Scientist: Let's start with the surface the binder covers. The target is the McjB C-terminal domain-containing protein from bacteria, a microcin J25-processing protein, and the binder is a nanobody. Both chains are numbered sequentially.
Target sequence: MPGRRASRARALAVRRDGAGMRHRAPDWAFLLASSDAPEPPPVSMPLRARAAVHAARALWMLRKHGWGPAHRYLQQLRPVSGSDRYTALPPPVAIRLARQEILWSQLVLRILEPNGLCLPRSFSLAVYLSALGLPCEVTVARELCSSNPEYSFHSWAELHGEVLNDTAAVKQGFKVLQRVSAHALAARGGSTHPAQR
Starting nanobody: QVQLQESGGGLVQPGGSLRLSCAASGSDLHNYIMGWYRQVPGKERELVATILSEGLTDFADSARGRFTISRGNAKNTVYLQMNNLKPEDTAVYYCWSRNIFGPGGATWGQGTQVTVSS

Predicted complex (target, then binder):
Amino acid sequence: MPGRRASRARALAVRRDGAGMRHRAPDWAFLLASSDAPEPPPVSMPLRARAAVHAARALWMLRKHGWGPAHRYLQQLRPVSGSDRYTALPPPVAIRLARQEILWSQLVLRILEPNGLCLPRSFSLAVYLSALGLPCEVTVARELCSSNPEYSFHSWAELHGEVLNDTAAVKQGFKVLQRVSAHALAARGGSTHPAQR
Amino acid sequence: QVQLQESGGGLVQPGGSLRLSCAASGSDLHNYIMGWYRQVPGKERELVATILSEGLTDFADSARGRFTISRGNAKNTVYLQMNNLKPEDTAVYYCWSRNIFGPGGATWGQGTQVTVSS
Repeated sequence: MPGRRASRARALAVRRDGAGMRHRAPDWAFLLASSDAPEPPPVSMPLRARAAVHAARALWMLRKHGWGPAHRYLQQLRPVSGSDRYTALPPPVAIRLARQEILWSQLVLRILEPNGLCLPRSFSLAVYLSALGLPCEVTVARELCSSNPEYSFHSWAELHGEVLNDTAAVKQGFKVLQRVSAHALAARGGSTHPAQR
Repeated sequence: QVQLQESGGGLVQPGGSLRLSCAASGSDLHNYIMGWYRQVPGKERELVATILSEGLTDFADSARGRFTISRGNAKNTVYLQMNNLKPEDTAVYYCWSRNIFGPGGATWGQGTQVTVSS
């Protein structure tokens, strides 16, 4: 009789649309807002394959050498040839493209690291998208008010401030410890002046 | 099947120091989040310190500046150096780890008692 209300609502939101959508205006209002973004240019299967090779190599680096050496792979990554058209996309279009491409990054992860937790998941996605020229960033954070030992670290992918593979609520519940992105794309996403922060 | 072997707990006077050790057997720790939690009876377990890689660590506010966490040279051991201990630090301290690639949840040590009293 008691204790079922939160479990029901949270399970639905988490499994299908991400939990954060229910804490704001109705979920369909979010979907309607995104309908104004132009359809992004398609990504060819050869480009996807090359980006997937980078994601696979990055996951191998992570497994073999740990996060310390592995995040440098992302930092030093340059977009694959033929990705110039995606590098300059306006943020709403870039985010729409990134969300369409999550499936392909997940296939790499499912094949190579099927039990991978949040860090391998977000890292492989960020490498995949960065190889396609999208300035995706891995955020590593600690839960602010956790009594649950299993939540000591969490990680997610962001593009233009938008959380891609988790709910937006993670930004409020966690203390950011590190952000990692490709140096080549950071220069394109902002000023290239040496003094720029 | 990672097994955690803890050592270093005990009784110490206020202002003293202890070094807790946690050795993991059977795998390379570089793919593991490692950390220390503590629990005072009747209270919820709380984070003390955690480490993902060299230079990527975090601490509870009560531990900052007094405690440090590090990996051993072989990367299969995690140390918690506790300095300037206070009676409030009295608790059971648990080593904890989770493989970032592995299935399932965390692996816990059995806990070690740290008692700070005069």
What does that surface look like?

Colleague: It is mixed. Helix residues between Leu62 and Arg72 lie beside strand residues Arg142, Phe153, Lys175 and Leu177, with loops around Asn115 and Glu150. So there are greasy patches, positive charges and some acid. In the starting design, binder Leu52 and Phe101 cover greasy parts, Asp58 pairs with target Arg142 and Lys175, and His30 reaches the helix. All of this is modelled: the structures are computed, and each outcome is a predicted change in binding, not a measurement.

Scientist: Suppose the current lead, for now the starting design, acquires Leu52→Tyr in CDR2 with Gly102→Pro and Pro103→Met in CDR3. Which way would binding move?

Colleague: Downward, most likely. Leu52 packs on target Trp67, Leu119 and Phe153; Tyr52 packs only on Leu177. Residue 103 swaps Asn115 for Phe153, and residue 102 has only slight contact either way. The whole pose differs, so the loss can't be pinned on one mutation. The starting design stays the lead.

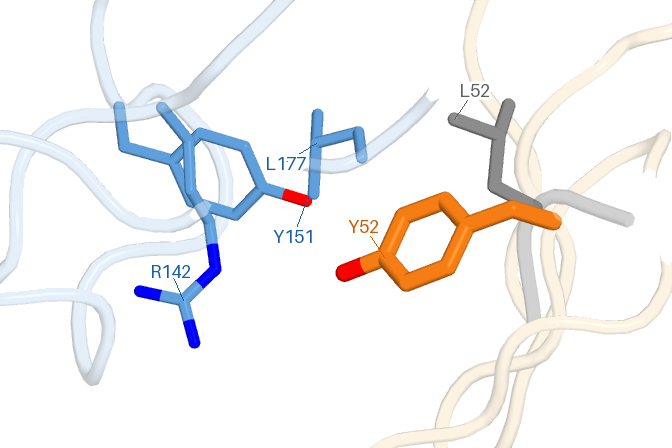
Leu52→Tyr, with the old binder laid onto the new pose: old side chain gray, new one orange, target Arg142, Tyr151 and Leu177 blue. The close-ups each come from a single predicted structure, whose polar contacts are dashed; the discussion ignores those that don't recur across predictions.

Scientist: In short, what is the expected effect of Thr50→Leu and Asp58→Gln in CDR2, together with Phe101→Asp in CDR3?

Colleague: Expected to diminish binding. Gln58 still hydrogen-bonds to target Arg142 but, being neutral, gives up the salt bridges to Arg142 and Lys175. Phe101 packs on Leu62, Arg63, Glu113 and Pro120, while Asp101 packs only on Leu119. Leu50 loses Phe153. A small charged side chain is probably a poor stand-in for a large aromatic one here, though the three changes aren't separated and the pose shifts. The lead is unchanged.

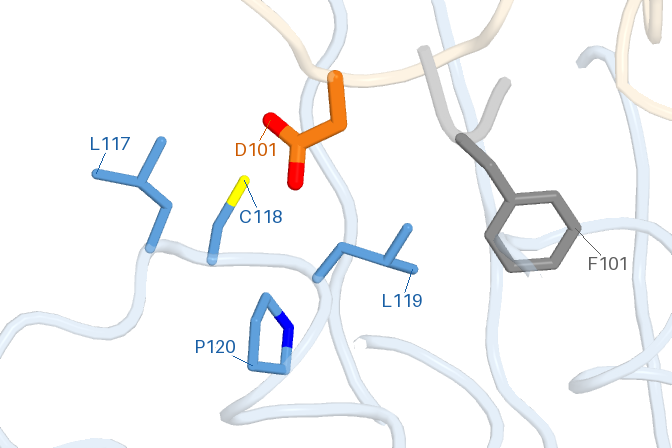
Phe101→Asp, with the old binder laid onto the new pose, beside target Leu117, Cys118, Leu119 and Pro120.

Scientist: Could His30→Gly, a single mutation in CDR1, boost the binder's hold on the target?

Colleague: No, the prediction is weaker binding. The His30 side chain hydrogen-bonds to the backbone of target Arg63 and Lys64 and packs on Lys64, His65 and Gly66. Gly30 keeps only a faint touch on Gly66. With nothing else changed, the missing side chain is the likely reason. His30 stays.

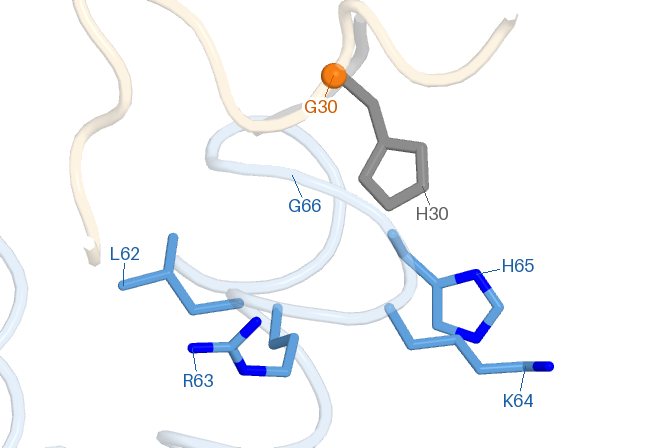
His30→Gly beside target Leu62, Arg63, Lys64, His65 and Gly66.

Scientist: Would Gly105→Tyr in CDR3 leave the design binding any differently from the current lead?

Colleague: No, essentially no differently, by the prediction. Gly105 only grazes target Glu150, and so does Tyr105. The added aromatic ring finds no firm partner, which probably explains the flat result. The mutation isn't carried forward.

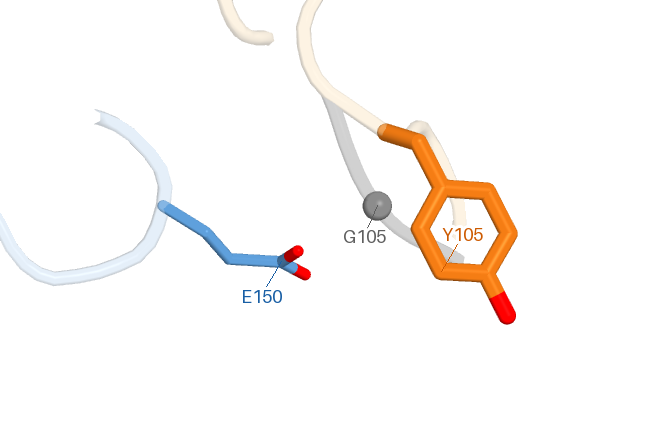
Gly105→Tyr beside target Glu150.

Scientist: Does the set His30→Asn in CDR1, Asp58→Tyr in CDR2 and Ala106→Asn in CDR3 compromise binding relative to the current lead?

Colleague: Yes, the prediction is that it does. Asn30 packs on target His65 but loses the hydrogen bonds to the helix backbone. Tyr58 packs on Arg142, Lys175 and Leu177, yet it has no negative charge to pair with the two basic residues. Residue 106 makes only slight contact with Glu150 before and after. The lost charge pairing may matter most, but the set can't settle that. The lead stands.

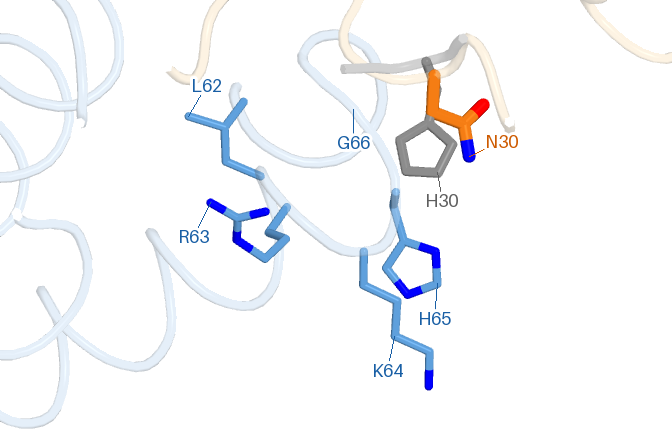
His30→Asn beside target Leu62, Arg63, Lys64, His65 and Gly66.

Scientist: Which direction does the predicted affinity move with Ala106→Gly alone, in CDR3?

Colleague: Upward. Ala106 merely brushes target Glu150, whereas the backbone of Gly106 hydrogen-bonds to it. Binder Arg98 also gains a salt bridge with Glu150, while Trp96 gives up its packing on Ser152. Better engagement of that acid is the likely reason. This design becomes the current lead, so Gly106 is carried forward.

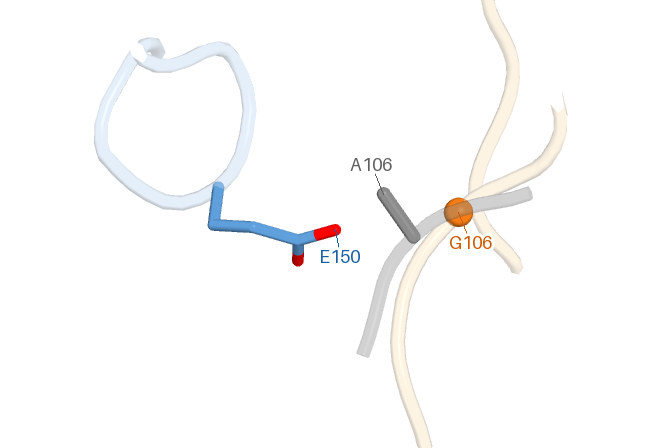
Ala106→Gly beside target Glu150.

Scientist: Now the lead acquires Ile33→Thr in CDR1, plus Phe101→Leu and Gly102→Asn in CDR3. Which way would binding move?

Colleague: Downward, most likely. Thr33 still packs on target Phe153, and Asn102 touches as lightly as Gly102 did. Leu101 keeps Leu62 and gains a backbone hydrogen bond with Leu117, but loses Arg63, Glu113 and Pro120. Arg98 also drops its salt bridge with Glu150. The smaller side chain at 101 probably covers too little, though the mutations came together. The lead holds.

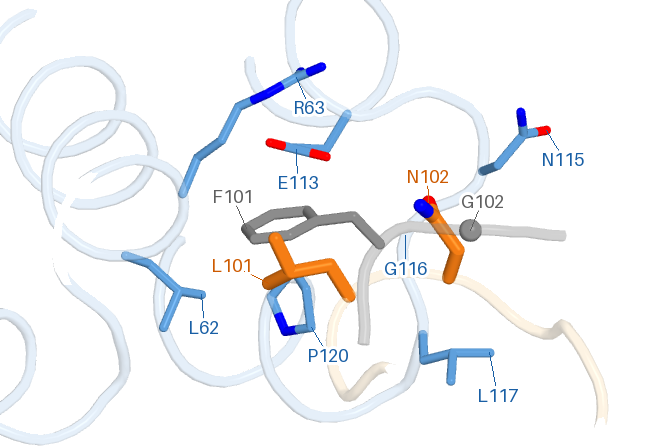
Phe101→Leu and Gly102→Asn beside target Leu62, Arg63, Glu113, Asn115, Gly116, Leu117 and Pro120.

Scientist: Briefly, what is the expected effect of Leu56→Phe in CDR2 with Pro103→Lys in CDR3?

Colleague: Expected to diminish binding, and by a large margin. Leu56 packs on target Val140, Leu177 and Gln178; Phe56 leaves the first two for His71 and keeps Gln178. Lys103 still packs on Asn115. Elsewhere, Leu52 loses Phe153 and Arg98 loses Leu117. The bulkier ring may not fit where leucine did, but the pair can't be split. Neither mutation is kept.

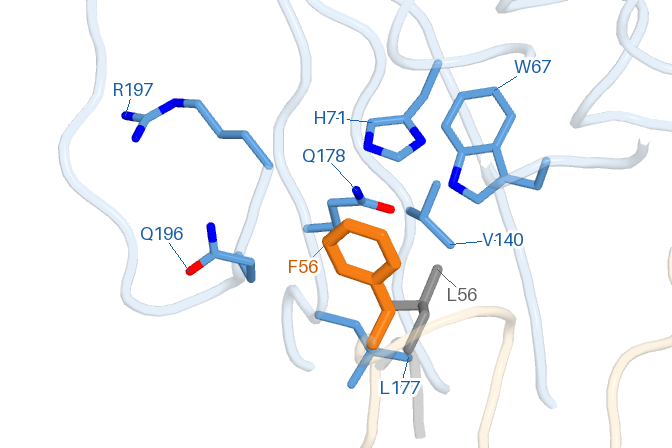
Leu56→Phe beside target Trp67, His71, Val140, Leu177, Gln178, Gln196 and Arg197.

Scientist: Could His30→Ile in CDR1, with Arg98→Lys and Gly102→Ser in CDR3, boost binding?

Colleague: Yes, it likely does. Ile30 loses the hydrogen bonds to the backbone of target Arg63 and Lys64 but still packs on His65 and Gly66. Lys98 keeps the positive charge and the salt bridge with Glu150. Ser102 has only slight contact. The contacts don't show where the gain comes from, and no single mutation earns the credit. All three join the current lead.

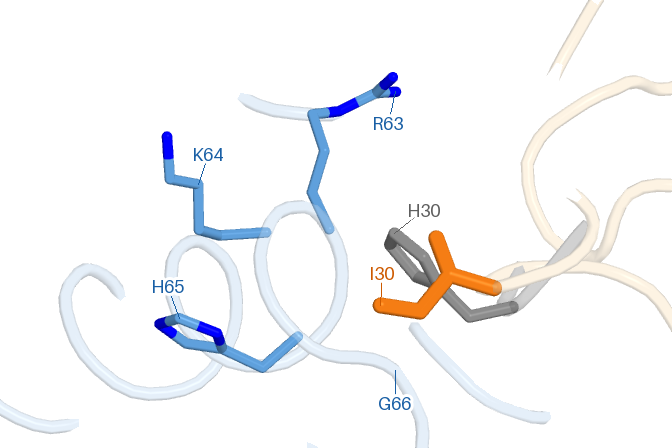
His30→Ile beside target Arg63, Lys64, His65 and Gly66.

Scientist: Would Ile30→Gly in CDR1, with Pro103→Ser and Gly106→Pro in CDR3, leave the design binding any differently from that lead?

Colleague: Yes, far more weakly, by the prediction. Gly30 only grazes target Gly66 and Trp67. Ser103 no longer packs on Asn115. Pro106 packs on Glu150 but loses the backbone hydrogen bond, as expected because proline has no backbone N–H to offer, and Lys98 loses its salt bridge to the same acid. Several contacts fail at once, so no one mutation can be blamed. The lead is unchanged.

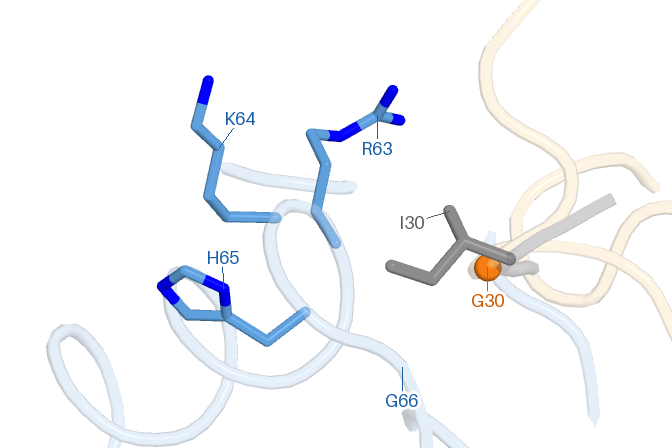
Ile30→Gly beside target Arg63, Lys64, His65 and Gly66.

Scientist: Does Gly55→Asp, alone in CDR2, compromise binding relative to the current lead?

Colleague: No, it's a predicted improvement. Gly55 has no steady contact with the target. Asp55 packs on His71 and forms a salt bridge with Arg72, and neighboring Leu56 now packs on Trp67 too. An acid facing a basic residue is the likely reason. Asp55 is carried forward.

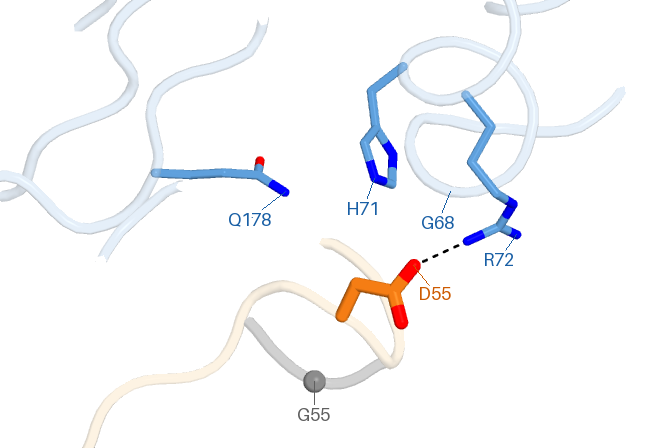
Gly55→Asp beside target Gly68, His71, Arg72 and Gln178.

Scientist: Which direction does the affinity move with Ser102→Gly, back to the original CDR3 residue?

Colleague: Nowhere; it is predicted to stay put. Serine and glycine both touch target Asn115 and Leu117 only lightly, so there is probably little to lose. Ser102 remains in the lead.

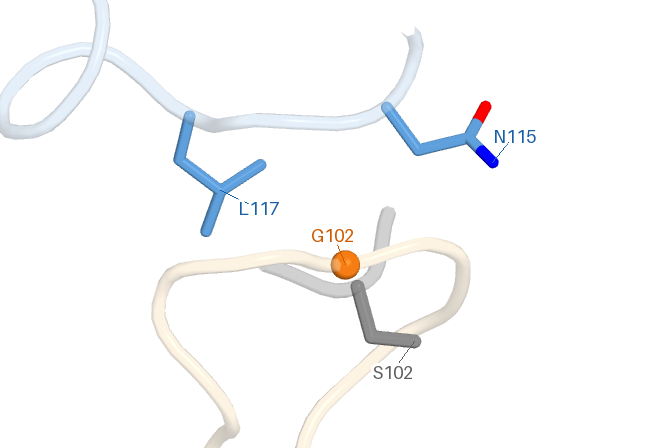
Ser102→Gly beside target Asn115 and Leu117.

Scientist: If the lead acquires Ile33→Leu in CDR1 and Gly104→Arg in CDR3, which way does binding go?

Colleague: Upward, most likely. Leu33 packs on target Phe153 just as Ile33 did, and Arg104 has no steady contact. Around them, Leu52 regains Phe153 while Thr50 loses it, and the Phe101 backbone gains a hydrogen bond to Asn115 as Ile100 loses one with Leu117. These exchanges don't clearly explain the gain, nor which mutation brings it. Both enter the current lead.

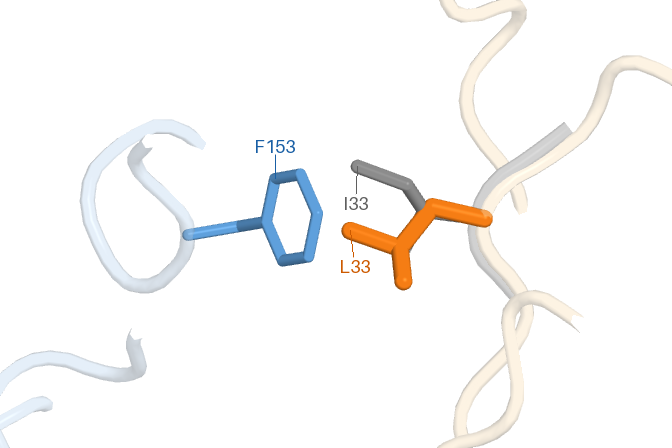
Ile33→Leu beside target Phe153.

Scientist: And the expected effect of Ile100→Tyr with Phe101→Ala, both in CDR3?

Colleague: Expected to diminish binding. Tyr100 gains contacts: it packs on target Leu62 and Leu119 and hydrogen-bonds to the backbone of Trp67. But Ala101 gives up all of Phe101's packing and its backbone hydrogen bond, leaving light touches on Asn115 and Pro120. The new tyrosine contacts probably don't repay that loss. The lead stays.

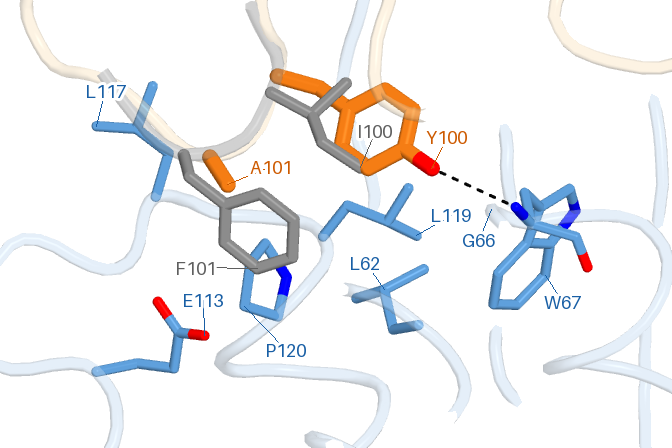
Ile100→Tyr and Phe101→Ala beside target Leu62, Gly66, Trp67, Glu113, Leu117, Leu119 and Pro120.

Scientist: Could Leu56→Ala, alone in CDR2, boost binding?

Colleague: No, a loss of binding is predicted. Leu56 packs on target Trp67, Val140, Leu177 and Gln178; Ala56 keeps only Gln178. Asp55 also loses its salt bridge with Arg72. Alanine is probably too small to fill the space. Leu56 stays.

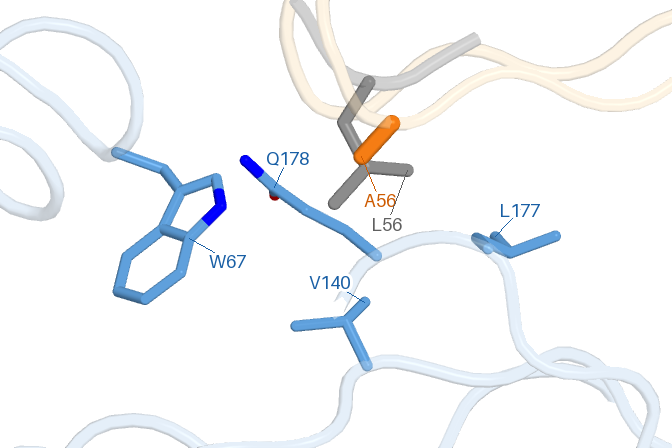
Leu56→Ala beside target Trp67, Val140, Leu177 and Gln178.

Scientist: Would Ser53→Val, also alone in CDR2, make the design bind any differently from the current lead?

Colleague: Yes, far more weakly, according to the prediction. Val53 still packs on target Trp67, as Ser53 did. The losses are nearby: Asp55 no longer packs on His71, nor Leu56 on Trp67. Those changes alone don't clearly account for so large a drop. Ser53 is kept.

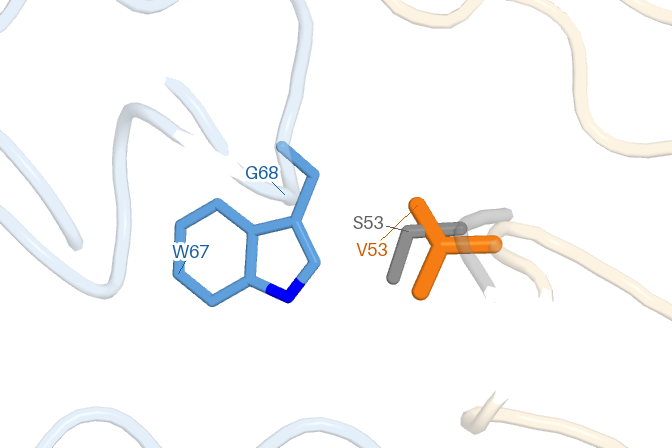
Ser53→Val beside target Trp67 and Gly68.

Scientist: So which design finishes best?

Colleague: The one with His30→Ile, Ile33→Leu, Gly55→Asp, Arg98→Lys, Gly102→Ser, Gly104→Arg and Ala106→Gly. It is predicted to bind far better than the starting design, and its modelled interface is confident. Whether it truly binds is unknown.
Final sequence: QVQLQESGGGLVQPGGSLRLSCAASGSDLINYLMGWYRQVPGKERELVATILSEDLTDFADSARGRFTISRGNAKNTVYLQMNNLKPEDTAVYYCWSKNIFSPRGGTWGQGTQVTVSS

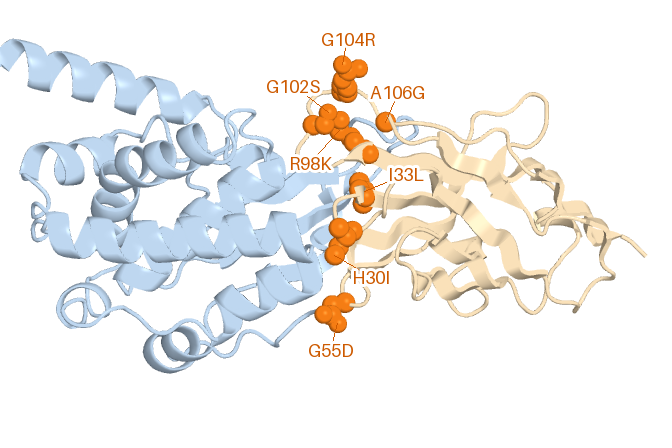
The whole final complex, target pale blue and binder pale orange, with the side chains that differ from the start as orange spheres.

Scientist: What, then, does this target want from a binder?

Colleague: The predictions favor giving each patch a side chain that complements it. Against target Trp67, Val140 and Leu177, keep leucine at binder position 56: alanine alone is predicted to weaken binding, and phenylalanine appears only in a pair predicted to do far worse. Keep serine at 53, even though the contacts don't fully say why.

For the basic residues, the predictions favor acids: Asp55 near Arg72, supported by a single mutation, and Asp58 near Arg142 and Lys175, where glutamine and tyrosine both appear only in weaker sets. For Glu150, they favor glycine at 106, also supported singly, and a positive residue at 98, where arginine and lysine can each form the salt bridge.

Position 101 seems to want a large aromatic: aspartate, leucine and alanine all sit in weaker combinations. Position 30 seems to need a real side chain, since glycine alone is predicted to cost binding; isoleucine belongs to a favorable set, asparagine to a poor one. At 33, leucine or isoleucine covers Phe153, while threonine appears only in a weaker set. Proline at 103 is the cautious choice, because methionine, lysine and serine all arrive in losing groups.

Positions 102 and 105 offer little: glycine and serine are predicted to serve equally at 102, and tyrosine adds nothing at 105. The main things to avoid, as the predictions have it, are stripping side chains from the greasy contacts, neutralizing the acids that face basic residues, and disturbing the contacts with Glu150.